Nanobody design against a bacterial cytochrome c domain-containing protein

Target sequence: MRFFATLLTAAAMPFTAAPFASAQEDRAKPSAMADAAKGLAEWDKIQAVFSHPRCAGCHVADDRPRWSGAHYGGTRVHAFNVQRGAGGSGFGNPGLRCTTCHFSSNSNVLHGPPGAENWHLAPVEMAWFGQSSAQICAQIKDPARNGGRSLRDVALHVRNDRLVGWGWAPGKDREPAPGSAEETYQAIENWMAAGAPCPAPQ

Starting nanobody, numbered sequentially along the chain: QVQLVESGGGLVQSGDSLRLSCTASGRIDDILGMGWYRQAPGKRRELVADIFRSGYIKYADSVKGRFTISRDNTKDTVYLQMNSLKPEDTAVYYCNAKDLFGRYEYWGKGTQVTVSS

Modelled complex:
Amino acid sequence: MRFFATLLTAAAMPFTAAPFASAQEDRAKPSAMADAAKGLAEWDKIQAVFSHPRCAGCHVADDRPRWSGAHYGGTRVHAFNVQRGAGGSGFGNPGLRCTTCHFSSNSNVLHGPPGAENWHLAPVEMAWFGQSSAQICAQIKDPARNGGRSLRDVALHVRNDRLVGWGWAPGKDREPAPGSAEETYQAIENWMAAGAPCPAPQ
Amino acid sequence: QVQLVESGGGLVQSGDSLRLSCTASGRIDDILGMGWYRQAPGKRRELVADIFRSGYIKYADSVKGRFTISRDNTKDTVYLQMNSLKPEDTAVYYCNAKDLFGRYEYWGKGTQVTVSS
Repeated sequence: MRFFATLLTAAAMPFTAAPFASAQEDRAKPSAMADAAKGLAEWDKIQAVFSHPRCAGCHVADDRPRWSGAHYGGTRVHAFNVQRGAGGSGFGNPGLRCTTCHFSSNSNVLHGPPGAENWHLAPVEMAWFGQSSAQICAQIKDPARNGGRSLRDVALHVRNDRLVGWGWAPGKDREPAPGSAEETYQAIENWMAAGAPCPAPQ
Repeated sequence: QVQLVESGGGLVQSGDSLRLSCTASGRIDDILGMGWYRQAPGKRRELVADIFRSGYIKYADSVKGRFTISRDNTKDTVYLQMNSLKPEDTAVYYCNAKDLFGRYEYWGKGTQVTVSS
């Protein structure tokens, strides 16, 4: 038997380590971290979701959720005098809780109420309805207004929350939010990787 | 699905210190933050301090500079160090935990803190 394994494999090729160093250098390039234009493009995807009526209808600064869709002739204040509730809870007043009508899934009855687990409004400091792209961006980055979340926590909340997920599955007679929960999660991750830039104030 | 157990309450003199602790158990992976609320007789329950997994900390104005909240992530435990206690700090102190998804809030049974003059 000849001893070919010891001489040729060790010397010749494994020290293409320079190409491996080049790959690491490409990953560390400041231009990818400083590319605000790429970050703002990802933000535009996120903002299209967050400003959409399926999301913004629950992200209101006042006491009243919004209804939206062609059946209503556009966005309107929720009927039945439904309100946010005492102490800003978002679950409704004791005499008319959101979950009195909104169950764990969409109604199968024509024009029946939508549903998901724990149907409620977002806190008033998380308002998106009627807000500019820059205002929404500033809100979700501010831990005092976003419920103490990191941007990673925001991304996980968007992807994994069943109530948020309703925005992409609102039932047959309701236009869904753009894309998907997973695409929005990925857009948030990409936005973060680009330095999470916000658009200039209007 | 989350249980919160408080300890460390008691009767102390004005100017004394106490340290409260709260340990979370159960399905704790989705806890966004933990904190302390207090309720004096005849009053509404009020925030004392929150600590979030992001590292964000919030205090009530009435306790800033005297109270410090901290976390031991290896034991899923939060602490409230209460210094320079006043009779106005007398209350039942409740541990609270907040779910990442905003669906649930969890409450401990509370621990009594009494500060005599």

Each effect rests on how a model rates the predicted interface, so structures and outcomes alike are computed, not measured.

Q: What happens when the starting nanobody takes S54N in CDR2 and Y104L in CDR3?

A: Predicted affinity is far lower, so the start remains the parent, the best design so far. Binder S54 hydrogen-bonds to the target's G148 backbone and rests against S150, while Y104 has no lasting contact. The new design cannot be placed reliably. Asparagine may be too large for serine's niche, though Y104L could contribute.

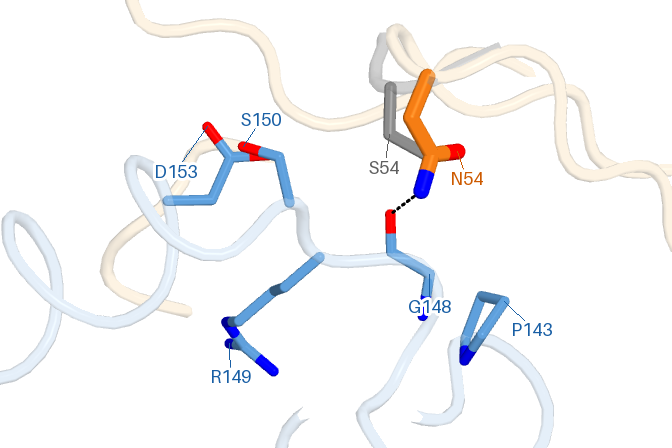
S54N near target G148, R149 and S150, with the old side chain gray, the new one orange and target residues blue. Dashes in these pictures mark polar contacts in a single prediction; only those that persist from model to model count as bonds in the text.

Q: How does the nanobody fare with I28T in CDR1 and R103D in CDR3?

A: It ranks better and becomes the parent. Binder R103 pairs with target E117 and touches N118, but lies near the similarly charged R162. D103 instead forms a salt bridge with R149 and a hydrogen bond to H120, and the binder's G102 backbone gains hydrogen bonds to N118 and D161. Residue 28 makes no steady contact in either form, so the charge reversal is the likelier cause, although it is not tested alone.

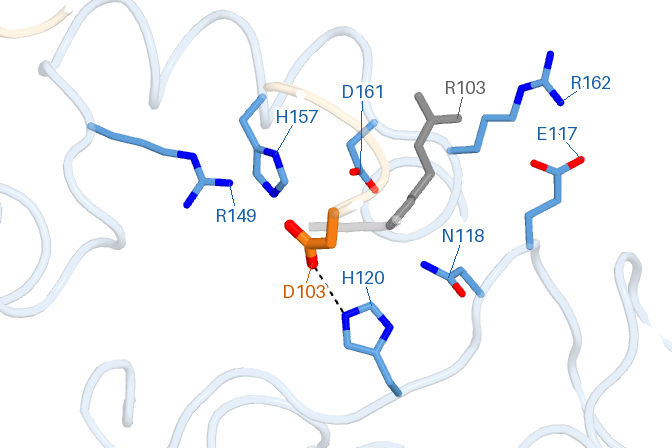
R103D among target E117, N118, H120, R149 and R162.

Q: What comes of S54R in CDR2 with G102I in CDR3?

A: The design underperforms badly in silico, with no dependable pose, and is dropped. Arginine removes the small hydroxyl side chain beside target G148 and S150 and brings positive charge near R149. Isoleucine adds a branched side chain where the binder's backbone meets N118 and D161. Either could be responsible.

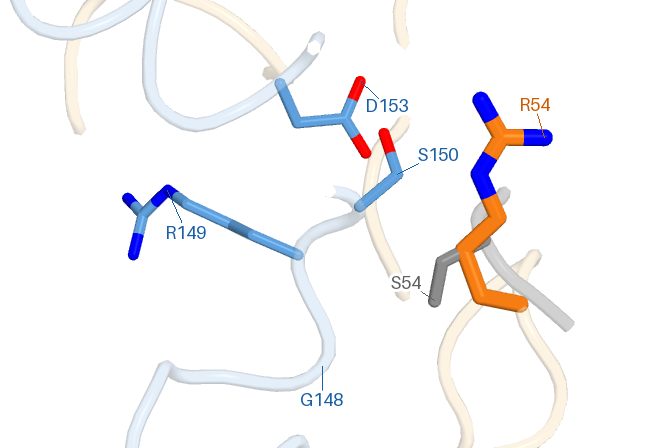
S54R beside target G148, R149 and S150.

Q: What is the effect of R53N in CDR2 with F101L in CDR3?

A: The pair ranks far worse, and the parent stays. Binder R53 forms a salt bridge with target D153, whereas the shorter, neutral asparagine holds no contact. F101 lies against the helix bearing L156, H157 and N160, and leucine trades that packing for a backbone hydrogen bond to R149. The G102 bond to N118 and the D103 bond to H120 also disappear, suggesting a wider loosening.

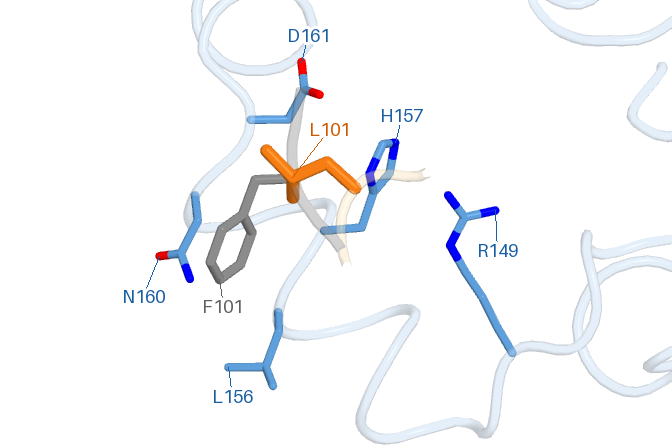
F101L with target R149, L156, H157 and N160.

Q: How do G102P and Y104A, both in CDR3, compare with the parent?

A: Predicted affinity is higher, and both changes carry forward into the new parent. Proline gives up glycine's backbone hydrogen bonds and only grazes target N118 and D161, while alanine loses tyrosine's faint touch on N118. The gains are nearby: binder L100 now nestles against R149 and H157, and the D103 backbone bonds to N118. Proline may stiffen the loop in a useful shape, but removing the tyrosine could matter too.

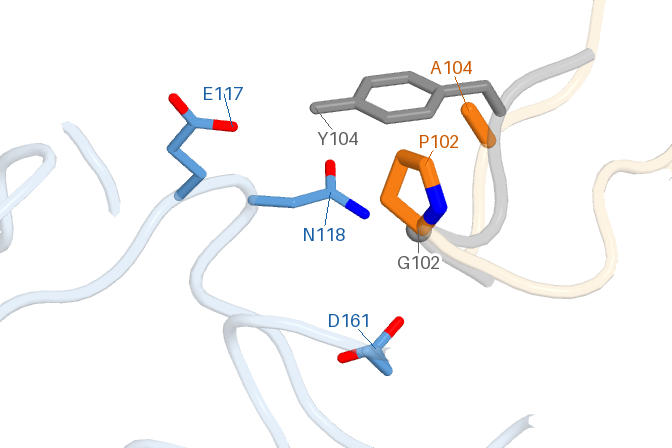
G102P and Y104A near target E117, N118 and D161.

Q: Where does the design stand with L100F and F101W in CDR3?

A: It ranks far below the parent and is set aside. Binder L100 fits among target R149, D153, L156 and H157. Phenylalanine retains the helix contacts but loses R149 and the backbone hydrogen bond to H157. At 101, tryptophan keeps N160 but loses D161, and D103 lets go of N118 and H120. The larger rings may keep the loop from seating closely.

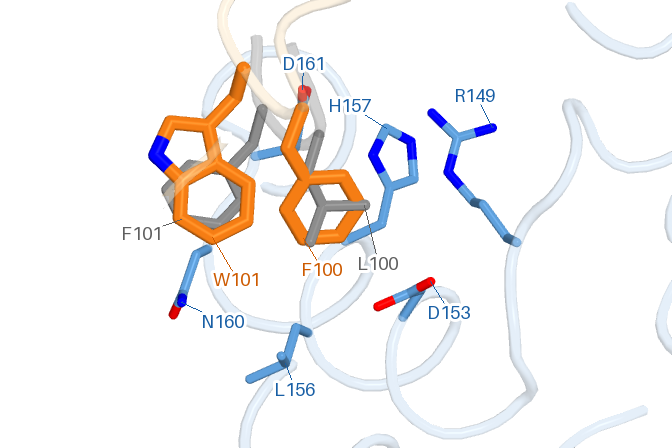
L100F and F101W with target R149, D153, L156, H157, N160 and D161.

Q: What follows from L32V in CDR1 and F52R in CDR2?

A: Predicted affinity is much lower and no trustworthy pose emerges, so neither is kept. In the parent, binder L32 leans on target R149 and D153, and F52 covers G147 and G148. Glycines leave the backbone exposed, which suits a flat ring. Arginine may cover it poorly, and valine may not reach as far as leucine.

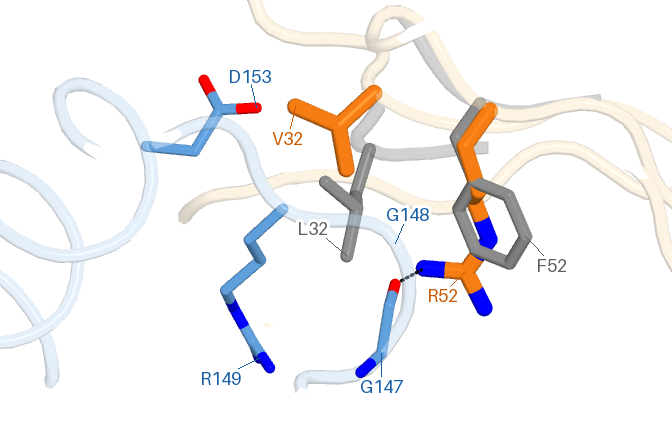
F52R and L32V beside target G147, G148, R149 and D153.

Q: How does T28F in CDR1 perform together with D103N in CDR3?

A: The parent outperforms this design by a wide margin in silico. Residue 28 still has no regular partner. Asparagine resembles aspartate in size but lacks its charge, and the salt bridge to target R149 and the hydrogen bonds to H120 and N118 give way to glancing contacts. Binder L100 also loses R149 and H157. The carboxylate plausibly anchors the loop, despite sitting near the target's acidic D161.

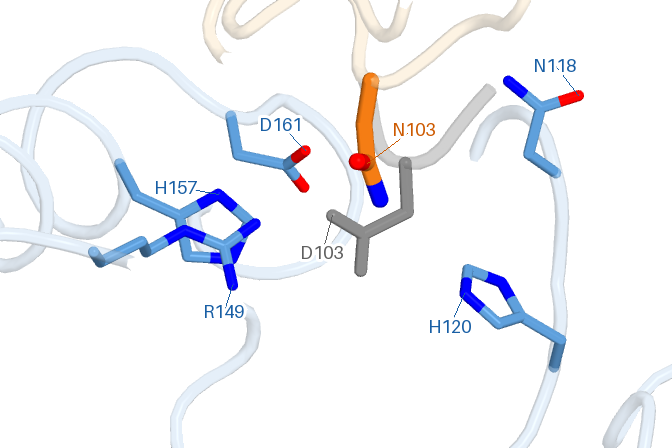
D103N among target N118, H120, R149, H157 and D161.

Q: What do G55F in CDR2 and L100H in CDR3 do?

A: They rank far worse and are discarded. The nanobody adopts a different pose, in which H100 touches target S51 and hydrogen-bonds to the Q131 backbone, and F55 meets K45, whereas G55 has no steady partner. Polar histidine may suit leucine's site poorly, or losing glycine may distort CDR2. The new contacts cannot distinguish these explanations.

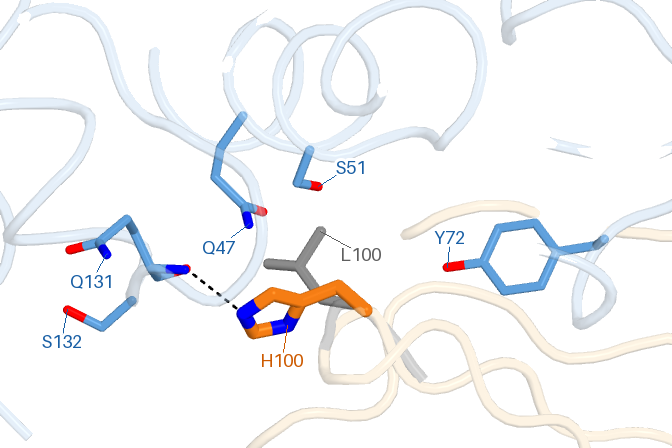
L100H with target S51, Q131 and S132, with the two binders superimposed.

Q: What is the result of pairing R53N with D103E?

A: Predicted affinity is far lower, leaving the parent in place. Binder N53 again lacks arginine's salt bridge to target D153. E103 keeps the negative charge, yet only brushes N118, H120 and D161 and makes no bridge to R149, while L100 loses packing against R149 and H157. Aspartate's shorter length may matter, but R53N clouds that reading.

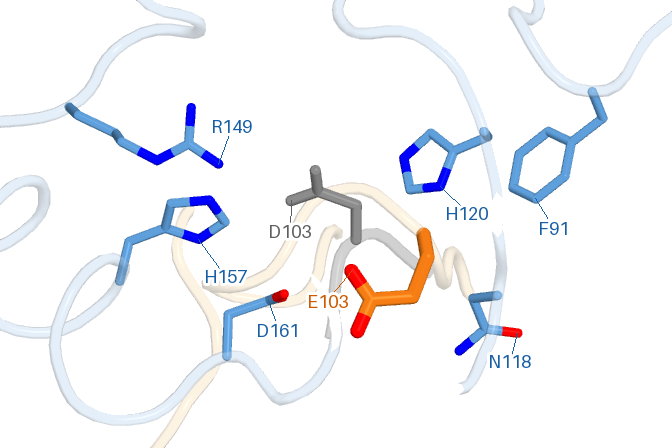
D103E with target N118, H120, R149 and D161.

Q: How does CDR2 respond to S54R and Y56R?

A: The design ranks much worse, with its position on the target uncertain, and is not retained. Binder Y56 normally rests on target P143 and A144, a small nonpolar patch well suited to an aromatic ring. The changes replace both this ring and the serine at G148 with long, positive side chains. Crowding or repulsion near R149 is a possible cause.

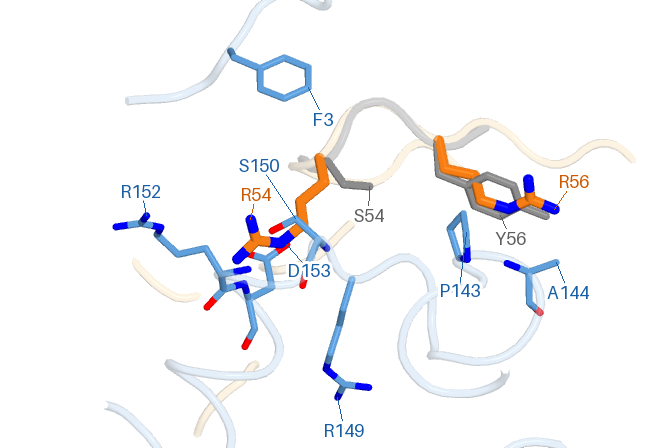
S54R and Y56R overlaid on the parent's pose, near target P143, A144, R149 and S150.

Q: What about Y56L in CDR2 with D103Y in CDR3?

A: This combination underperforms heavily in silico and yields no reliable pose, so the parent stands. Leucine remains nonpolar but offers no flat face to target P143 and A144. Tyrosine puts a bulky, neutral ring where aspartate engages R149 and H120. Both are plausible losses, and their shares are unknown.

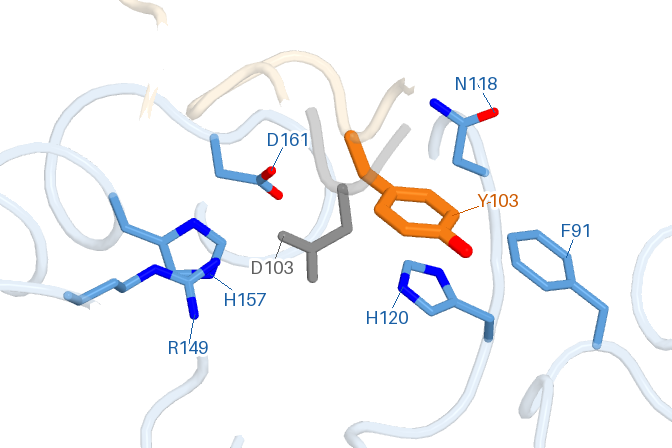
D103Y among target N118, H120, R149 and D161.

Q: How does the nanobody rank with F52D in CDR2 and D103L in CDR3?

A: It ranks far worse, cannot be positioned with confidence, and is dropped. Aspartate replaces the ring over target G147 and G148 with a small charged group that is costly to bury. Leucine at 103 can neither pair with R149 nor hydrogen-bond to H120 through its side chain. Each site seems to receive unsuitable chemistry.

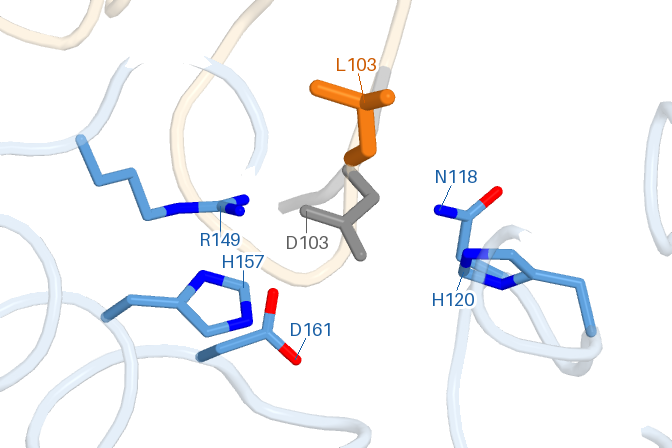
D103L overlaid on the parent's pose, with target N118, H120 and R149.

Q: What happens with L32I in CDR1 and R53Q in CDR2?

A: Predicted affinity is much lower, and the parent is unchanged. Isoleucine, which branches closer to the backbone than leucine, only skims target G147, R149 and D153. Glutamine, like asparagine, loses the D153 salt bridge. Binder F101 picks up L156, but L100 loses its hydrogen bond to H157, and D103 its bonds to N118 and H120. A weaker hold around D153 may unsettle CDR3.

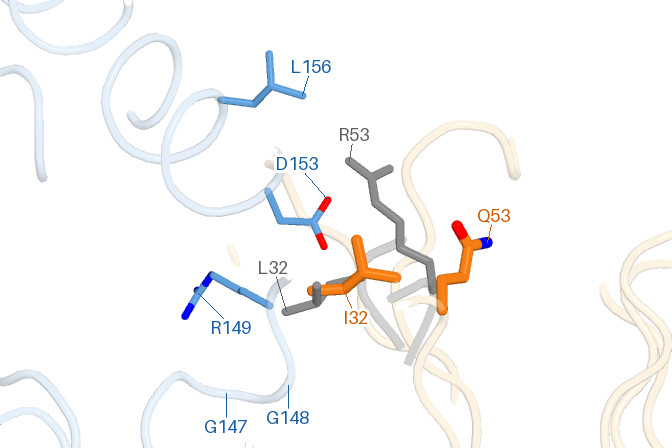
L32I and R53Q near target G147, R149, D153 and L156.

Q: What is the outcome of F52Y and R53N in CDR2?

A: The design ranks far worse, so neither change is adopted. Binder Y52 covers target G147 and G148 just as phenylalanine does, but N53 has no stable contact. L100 loses packing against R149 and H157, and D103 its bond to H120. Since every replacement of R53 loses the D153 salt bridge and fares poorly, that loss is the stronger suspect.

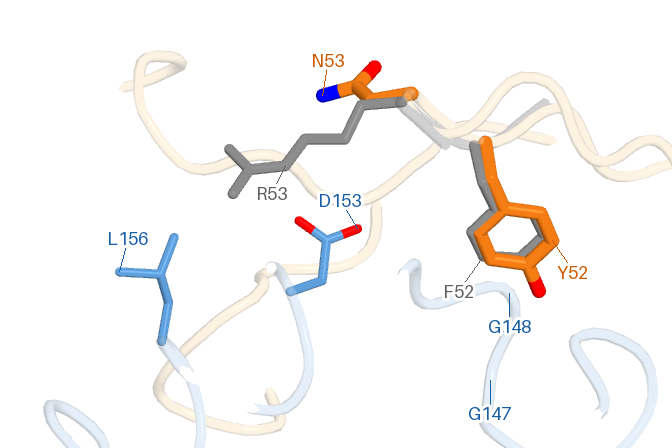
F52Y and R53N beside target G147, G148 and D153.

The best design overall carries I28T, G102P, R103D and Y104A. It ranks far better than the start and has a confidently predicted interface.

Its sequence: QVQLVESGGGLVQSGDSLRLSCTASGRTDDILGMGWYRQAPGKRRELVADIFRSGYIKYADSVKGRFTISRDNTKDTVYLQMNSLKPEDTAVYYCNAKDLFPDAEYWGKGTQVTVSS

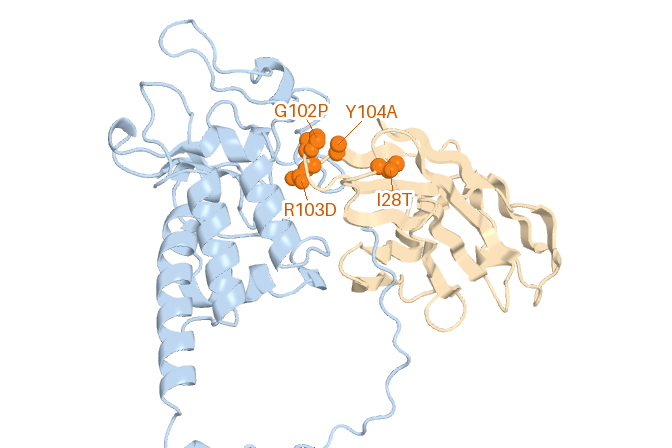
The whole final complex, with the target pale blue, the binder pale orange and side chains that differ from the start as orange spheres.

The predictions favor a binder with complementary charges: arginine at 53 for the target's D153, and a short acid, aspartate, at 103 for R149 and H120. They favor leucine at 32 against R149 and D153, leucine at 100 against those residues plus L156 and H157, and phenylalanine at 101 against N160 and D161. CDR2 does best with aromatic rings at 52, over G147 and G148, and at 56, over P143 and A144, with a small serine at 54 bonding to G148. Proline at 102 with alanine at 104 appears to help CDR3 settle.

The designs to avoid are those that neutralize 53, replace the aspartate at 103, enlarge 54 or the 100 and 101 pair, put charge in place of the CDR2 rings, or use a beta-branched residue at 32. Because all changes come in pairs, these single-position preferences remain inferences.